# Reshaping a nanobody against a SAR86 lysozyme inhibitor domain

The target is a C-type lysozyme inhibitor domain-containing protein from the SAR86 cluster of marine bacteria. The site of interest consists mostly of beta strands, along with nearby loop residues.

Target sequence: MKIKLLTLMVSTPFFINATEIICAGQGNQGELIAIELNYFEAKKEVQIDDMLYPIQIDNKFAIAWSNTADGVDFVNILSKINGSLQVIMNDEEGNQNLRASLQCVEAKKALF

Starting nanobody: EVQLVESGGGLVQAGGSLRLSCVASGITNLSYYMAWYRQPPGNERDWVATIYNDLTEYADSVKGRFTVSRDNAKNTLYLQMNSLEPEDTATYYCWDFVRQIWGQGTLVTVSS

Backbone model:
Amino acid sequence: MKIKLLTLMVSTPFFINATEIICAGQGNQGELIAIELNYFEAKKEVQIDDMLYPIQIDNKFAIAWSNTADGVDFVNILSKINGSLQVIMNDEEGNQNLRASLQCVEAKKALF
Amino acid sequence: EVQLVESGGGLVQAGGSLRLSCVASGITNLSYYMAWYRQPPGNERDWVATIYNDLTEYADSVKGRFTVSRDNAKNTLYLQMNSLEPEDTATYYCWDFVRQIWGQGTLVTVSS
Repeated sequence: MKIKLLTLMVSTPFFINATEIICAGQGNQGELIAIELNYFEAKKEVQIDDMLYPIQIDNKFAIAWSNTADGVDFVNILSKINGSLQVIMNDEEGNQNLRASLQCVEAKKALF
Repeated sequence: EVQLVESGGGLVQAGGSLRLSCVASGITNLSYYMAWYRQPPGNERDWVATIYNDLTEYADSVKGRFTVSRDNAKNTLYLQMNSLEPEDTATYYCWDFVRQIWGQGTLVTVSS
């Protein structure tokens, strides 16, 4: 193990801290939905599964990002005020269709 | 056809005031997440103000001088700009984050 030999000349990797957030609730057809996401505040990114999404809005009220899945465009707004995640689908006429309204909590670190 | 149309721009002397309007057409209400951005000549588009339901936030460069508000009965978002400076010269854009649409912009020129 060669970990400590390069203290003067080694670029240490940047540690990327994430806030793990667990969201659950119902979709617009009554189906149960659960999402685990990682919020990377310094990078302004959200990770869901293996996908990273740039955060378009990160302020004291909310974080928000958009994505496309199976040709459908979504807008995702996670409130910092009440923990709700609203997943909104916009149709071609500009109507907003709520795809899911989930409740989110920050996952606590493991004790061990 | 959902459209956002800004108006109220023009030429104003430094120290003056203008009120910009953004009228939404093709829909019955503004989205709960609206913002104003501006693009100075030859520069990138910069955030100016956000309105999230009844909560507002401002860029440091405009705090105390600009006020965002909405009139839901008129489907109109406003930006009241006071104590204008030459550095406020830009094309001002209204943004509906939930619908992911931009207005076409209104030019504000502040002369010294």

Residues are numbered sequentially along each chain, without an antibody numbering scheme. All structures and binding effects here are computed, not measured. Every swap is made in the binder, and each variant is compared with the working design, the best one so far. The starting nanobody has no reliably modelled position on the target, so its contacts are unknown.

## Variant 1: T56D

This CDR2 swap replaces a small polar threonine with a charged aspartate. T56D is predicted to disfavor binding. The nanobody's placement remains uncertain, so no contact explains the loss.

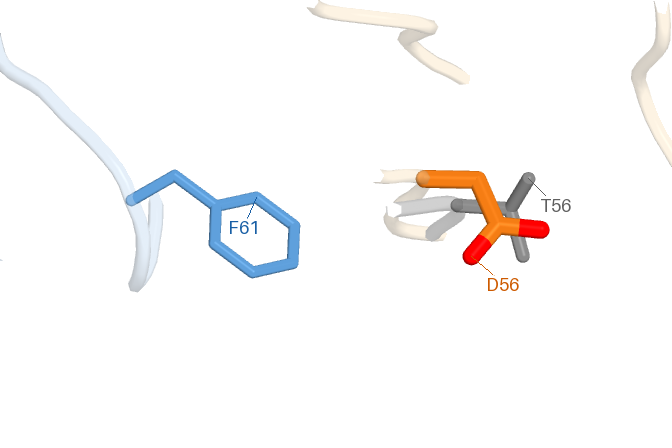
Close-up of T56D with target F61, showing the old side chain in gray, the new one in orange and the target in blue. Only one of the repeated predictions is pictured each time, with dashes for its possible hydrogen bonds; the discussion ignores those that don't recur across predictions.

## Variant 2: S31A, Y32P and Y52Q

CDR1 trades a serine for alanine and a tyrosine for proline, while a CDR2 tyrosine becomes glutamine. With these swaps, the modelled complex seems more loosely bound. Losing two aromatic rings may matter, but there is no dependable structure to check.

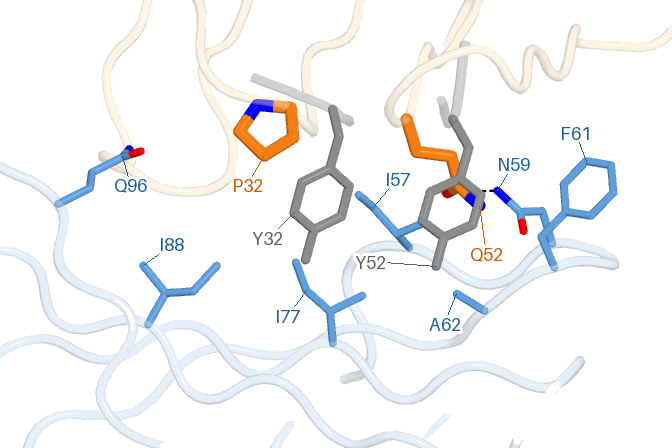
Y52Q and Y32P, with target residues including F61, A62, I77 and I88.

## Variant 3: V98T

In CDR3, threonine keeps valine's branched shape but has a hydroxyl in place of a methyl. I read V98T as a predicted loss for binding. The pose stays unresolved, though a preference for a nonpolar side chain would fit.

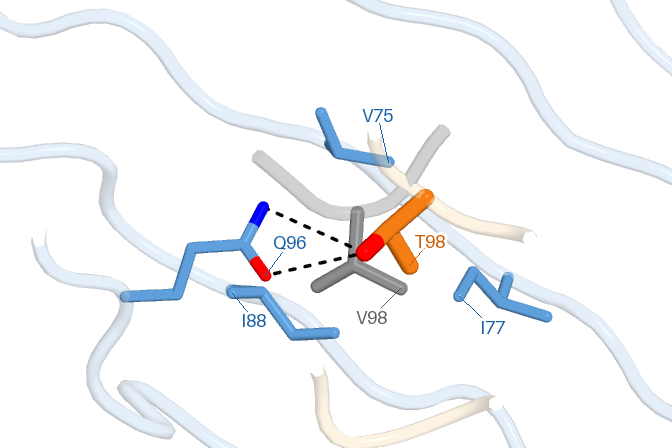
V98T, with target V75, I77, I88 and Q96.

## Variant 4: Y33N

A large CDR1 aromatic becomes a short amide. Y33N is computed to work against binding. Asparagine offers less surface to bury, but the model is too uncertain to confirm that as the cause.

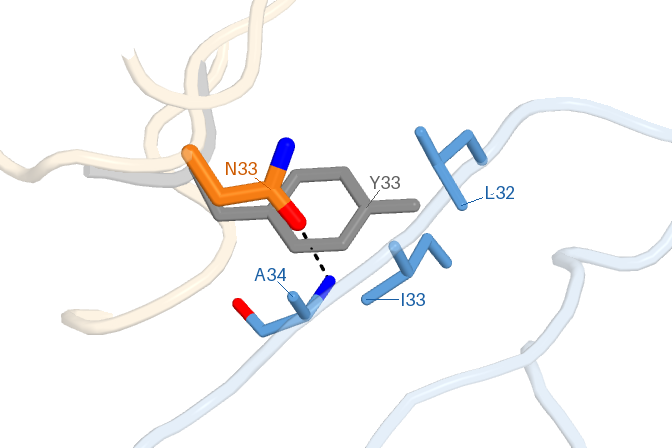
Y33N, with the old binder laid onto the new pose beside the target's L32, I33 and A34.

## Variant 5: S31G, Y32D and F97N

CDR1 receives a glycine and an aspartate, and a CDR3 phenylalanine becomes asparagine. The complex is predicted to be looser. Again no trustworthy pose emerges, and the three effects cannot be separated.

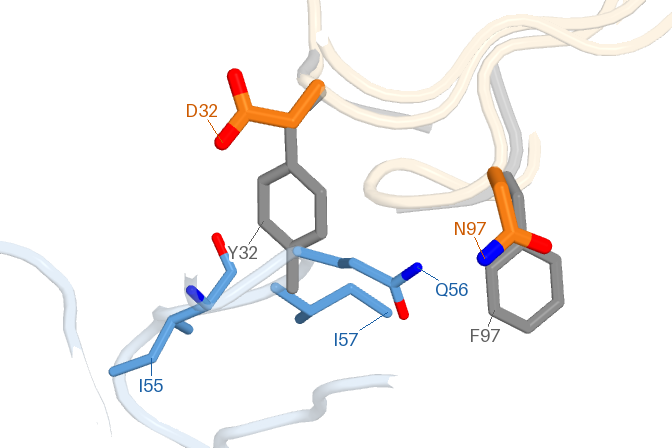
F97N and Y32D, with the old binder laid onto the new pose beside target I55, Q56 and I57.

## Variant 6: Y52F and L55D

These CDR2 swaps remove a tyrosine hydroxyl and turn a leucine into an acid. As I see it, the pair is a loss for predicted binding. With the placement still unsettled, the reason is unknown, and the starting sequence remains the working design.

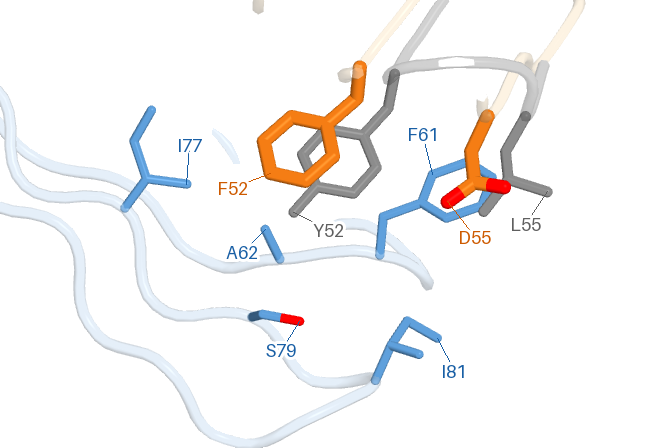
Y52F and L55D, with target F61, A62, I77, S79 and I81.

## Variant 7: F97Y

This swap adds a hydroxyl to the phenylalanine ring in CDR3. F97Y is predicted to favor binding and enters the working design.

The nanobody now has a credible pose. Y97 nestles against target Q56, I57, A64, V75 and I77, and hydrogen-bonds to Q56 and the backbone of W65. Tyrosine probably suits this spot because its ring covers nonpolar side chains while its hydroxyl can meet polar groups. Hydrogen bonds are directional, so they may also help fix the orientation.

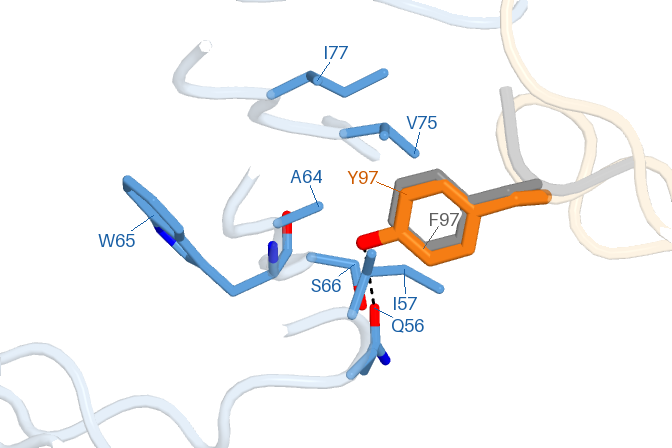
F97Y, with target residues including Q56, I57, A64, W65, V75 and I77.

## Variant 8: V98P

Binder V98 lies against target I88 and Q96, and its backbone hydrogen-bonds to target N90. With V98P, the modelled complex seems more tightly bound, and the swap is kept.

P98 retains the bond to N90 and now rests against target I77. Proline restricts the backbone, which may hold CDR3 in a useful shape beside Y97. It is also nonpolar, unlike the threonine that fared worse here.

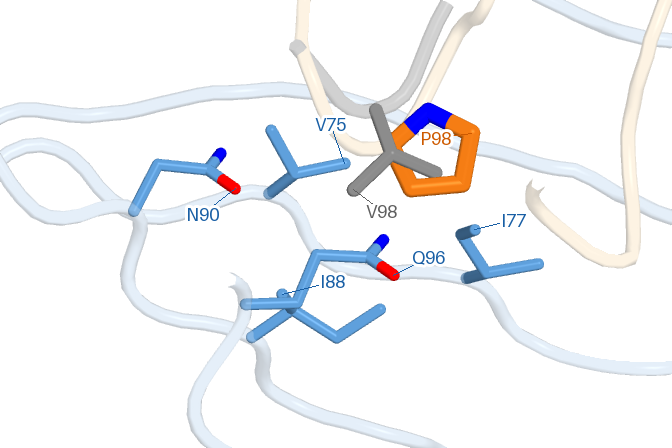
V98P, with target V75, I77, I88, N90 and Q96.

## Variant 9: N29S and T56L

N29 in CDR1 has no persistent contact with the target, and T56 only grazes target K60 and F61. I take the pair as a non-event for predicted binding, so the working design stands.

S29 also lacks a lasting partner, and L56 just brushes F61. Both side chains probably bury too little to matter much here.

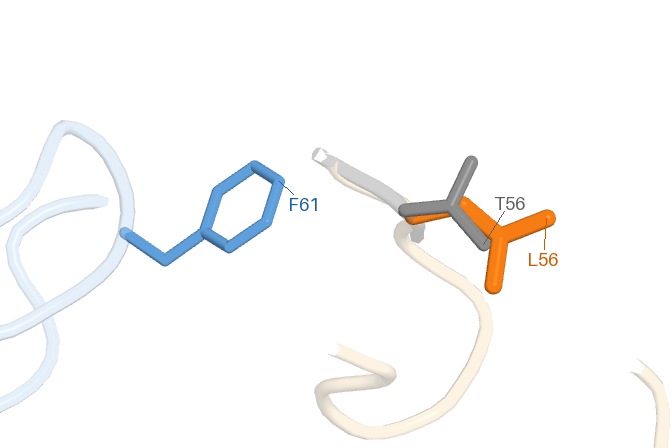
T56L, with target F61.

## Variant 10: W95Y and Q100H

In CDR3, W95 leans on target I57 and Q100 on target V75. Together, the swaps are predicted to disfavor binding strongly.

The model no longer places the nanobody reliably. The old residues touch the same nonpolar patch as Y97, so they may buttress it, and tryptophan may also support the loop itself. Either swap, or both, could be responsible.

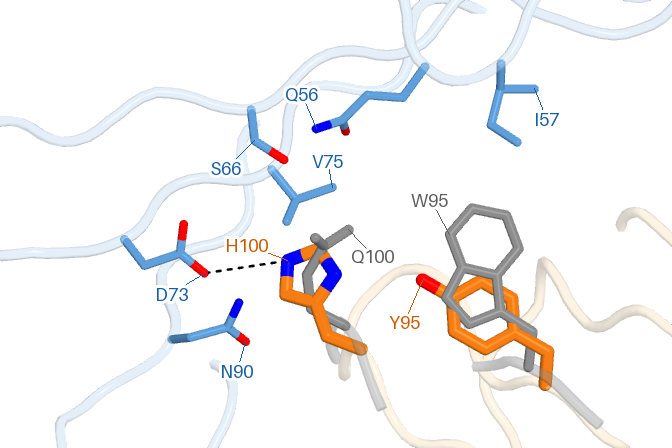
Q100H and W95Y, with target residues including Q56, I57 and V75.

## Variant 11: S31R, T56L and E57M

Binder S31 hydrogen-bonds to target Q96. T56 skims target K60 and F61, while E57 lies against both. With these swaps, the complex is predicted to be tighter, and all three carry forward.

R31 bonds to the backbone of Q96, M57 rests on F61, and L56 has no consistent contact. Binder Y52 gains contact with target A62 and I77 and a hydrogen bond to the S79 backbone, but leaves I81. Binder Y32 and Q100 lose touch with target I77 and V75, respectively. The benefit may come from this broader resettling, and no single swap can claim it.

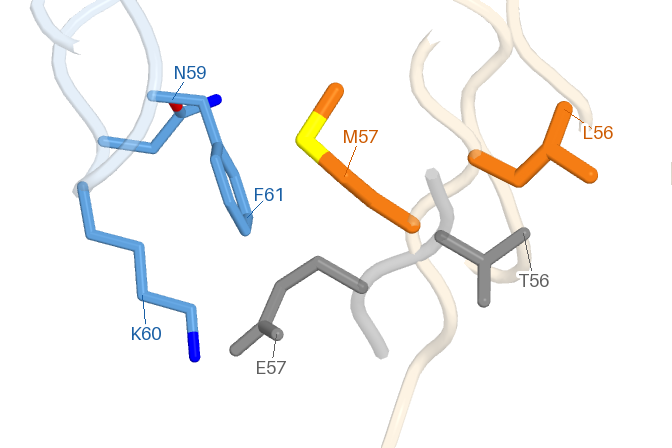
E57M and T56L, with target N59, K60 and F61.

## Variant 12: I27G and M57D

I27 in CDR1 only brushes target N95, and M57 sits against target F61. To my eye, the pair is a predicted gain for binding, and both swaps join the working design.

D57 contacts F61 and forms a salt bridge with target K60. G27 has no lasting contact. Elsewhere, binder D96 gains a hydrogen bond to target Q96, while Y52 loses its bond to the S79 backbone. The charge pair is an appealing explanation, although glycine could also help by letting CDR1 relax. The original E57 was acidic too but showed no salt bridge, so geometry may matter along with charge.

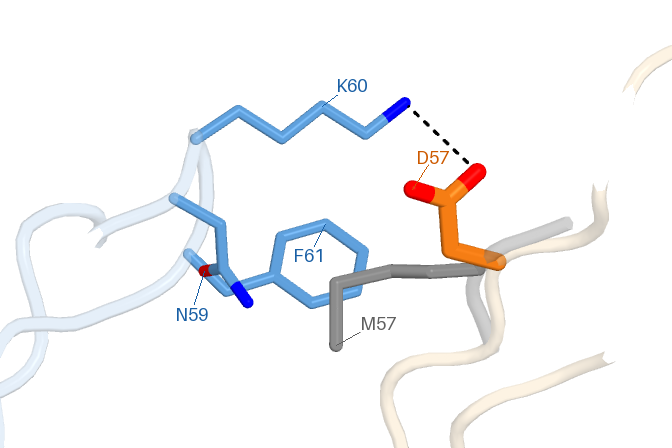
M57D, with target N59, K60 and F61.

## Variant 13: Y32D, L55M and L56S

Binder Y32 spreads across target Q86, I88, Q96 and L98. L55 rests on target F61, which L56 merely grazes. This combination is computed to disfavor binding heavily.

D32 makes no stable contact, and binder N53 loses its hydrogen bond to target Q86. M55 still meets F61 and also reaches target I81, while S56 remains peripheral. The likeliest culprit is Y32D, since a short, charged side chain is a poor cover for isoleucine and leucine, but this variant does not isolate it.

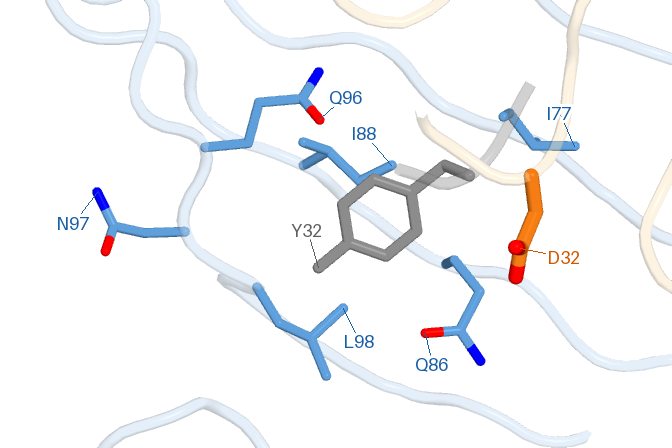
Y32D, with target residues including Q86, I88, Q96 and L98.

## Variant 14: D96H

Binder D96 in CDR3 hydrogen-bonds to target Q96. With D96H, the modelled complex seems less tightly bound.

H96 touches the glutamine without bonding to it. Binder N29 and R99 pick up contacts, but Y32 slips off target Q96, P98 off I88 and T28 off N95. The bulkier ring probably both sacrifices a good hydrogen bond and unsettles its neighbors.

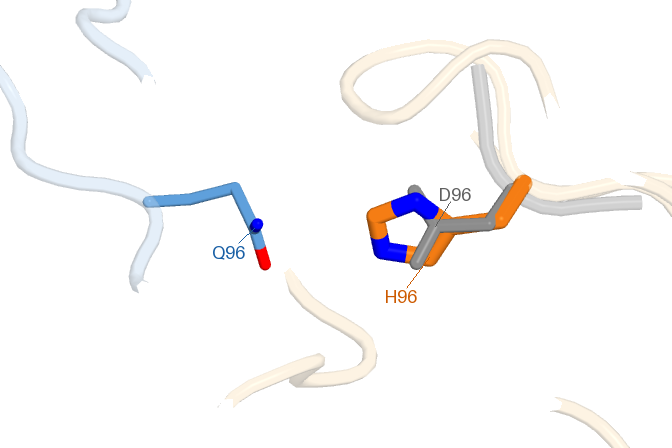
The binder's D96H, with the target's Q96.

## Variant 15: Y32V and Y97F

Y32 covers the patch around target I88, while Y97 combines ring packing with hydrogen bonds to target Q56 and the W65 backbone. I read these swaps as a large predicted loss for binding.

F97 keeps the packing but neither hydrogen bond. V32 touches target I77 and I88 and no longer reaches Q86, Q96 or L98. Both swaps plausibly contribute, and the earlier benefit of F97Y alone suggests that the hydroxyl matters.

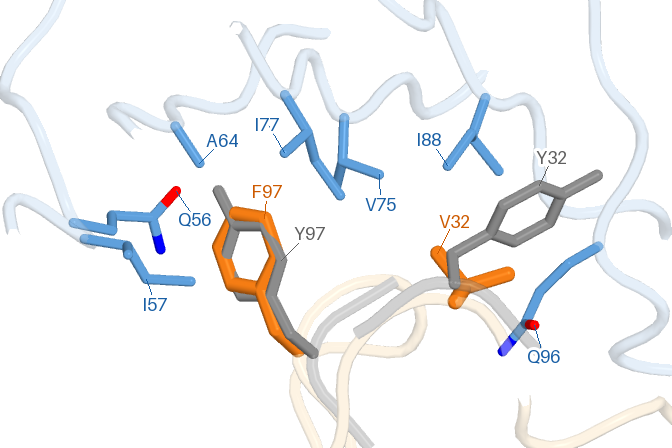
Y97F and Y32V, with target residues including Q56, I57, I77 and I88.

## Variant 16: Y32T

Here the only change is to the tyrosine spanning target Q86, I88, Q96 and L98. Y32T is predicted to disfavor binding.

T32 reaches only target I77. Binder L30 moves against I88 and Q96, but N53 loses its bond to Q86. This isolated swap suggests that a small side chain cannot replace the ring's broad coverage, even when a neighbor partly fills in.

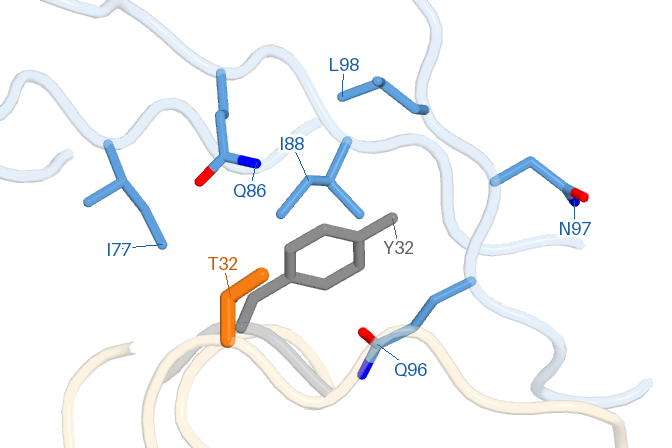
Y32T, with target residues including I77, Q86, I88, Q96 and L98.

## Variant 17: Y32N, L56T and Y97F

These swaps alter Y32 over target I88, L56 at the edge of target F61, and Y97 with its bonds to target Q56 and W65. The predicted complex seems far more loosely bound.

N32 hydrogen-bonds to target Q86 but gives up the ring's packing, and binder N53 loses its own bond to Q86. F97 again packs without hydrogen bonds, while T56 still skims F61. The new polar contact apparently cannot make up for what the tyrosines supplied.

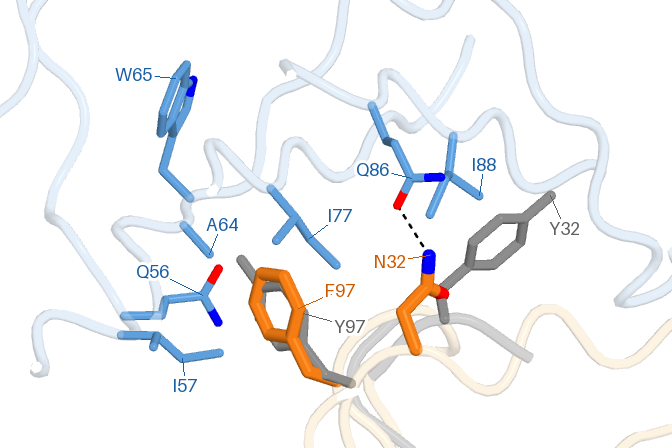
Y97F and Y32N, with target residues including Q56, W65, Q86 and I88.

## Variant 18: L56T

Binder L56 makes only glancing contact with target F61. As I see it, L56T is a non-event for predicted binding, and the working design keeps its leucine.

T56 touches F61 just as lightly. This suggests that L56T did little harm in variant 17, and that T56L contributed little to variant 11.

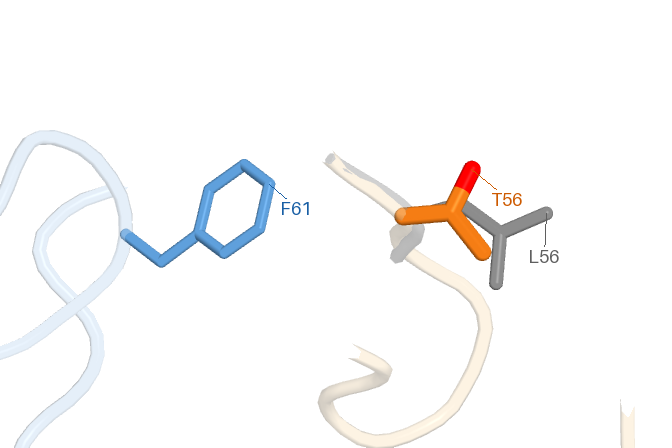
L56T, with target F61.

## The resulting design

The best design is variant 12, which differs from the start by I27G, S31R, T56L, E57D, F97Y and V98P. Its predicted binding is far better than the starting nanobody's, and its interface is modelled with confidence.

Final sequence: EVQLVESGGGLVQAGGSLRLSCVASGGTNLRYYMAWYRQPPGNERDWVATIYNDLLDYADSVKGRFTVSRDNAKNTLYLQMNSLEPEDTATYYCWDYPRQIWGQGTLVTVSS

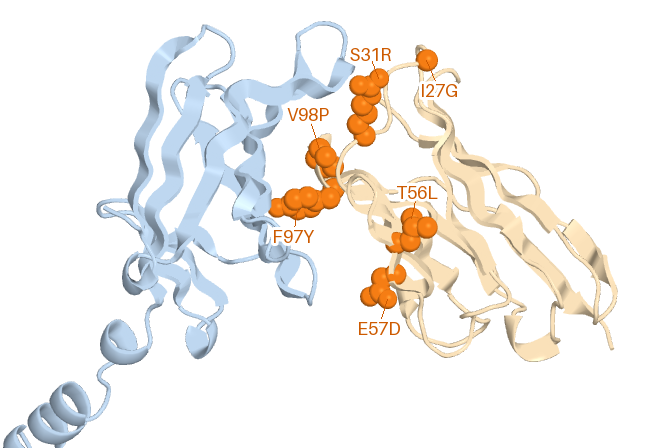
The whole final complex, with the target in pale blue, the binder in pale orange and side chains that differ from the start as orange spheres.

## What this target wants from a binder

The predictions favor aromatic coverage of the target's nonpolar strand residues, backed by well-placed hydrogen bonds. Binder position 97 does best with tyrosine, which covers target I57, A64, V75 and I77 while bonding to Q56 and the W65 backbone. Position 32 also favors tyrosine, lying across target I88 and L98. Beside Y97, the models prefer proline at 98 and an aspartate at 96 that can bond to target Q96.

In CDR2, binder Y52 and L55 rest against target F61, and D57 pairs with target K60, although the aspartate's benefit was never isolated. Position 56 accepts leucine or threonine about equally.

The predictions argue against shrinking binder Y32 or Y33, removing the Y97 hydroxyl, putting histidine at 96, or combining W95Y with Q100H. Aspartate appears to suit positions with a polar or positive partner, as at 57 and 96, while every variant that put it at 32, 55 or 56 is predicted to bind worse.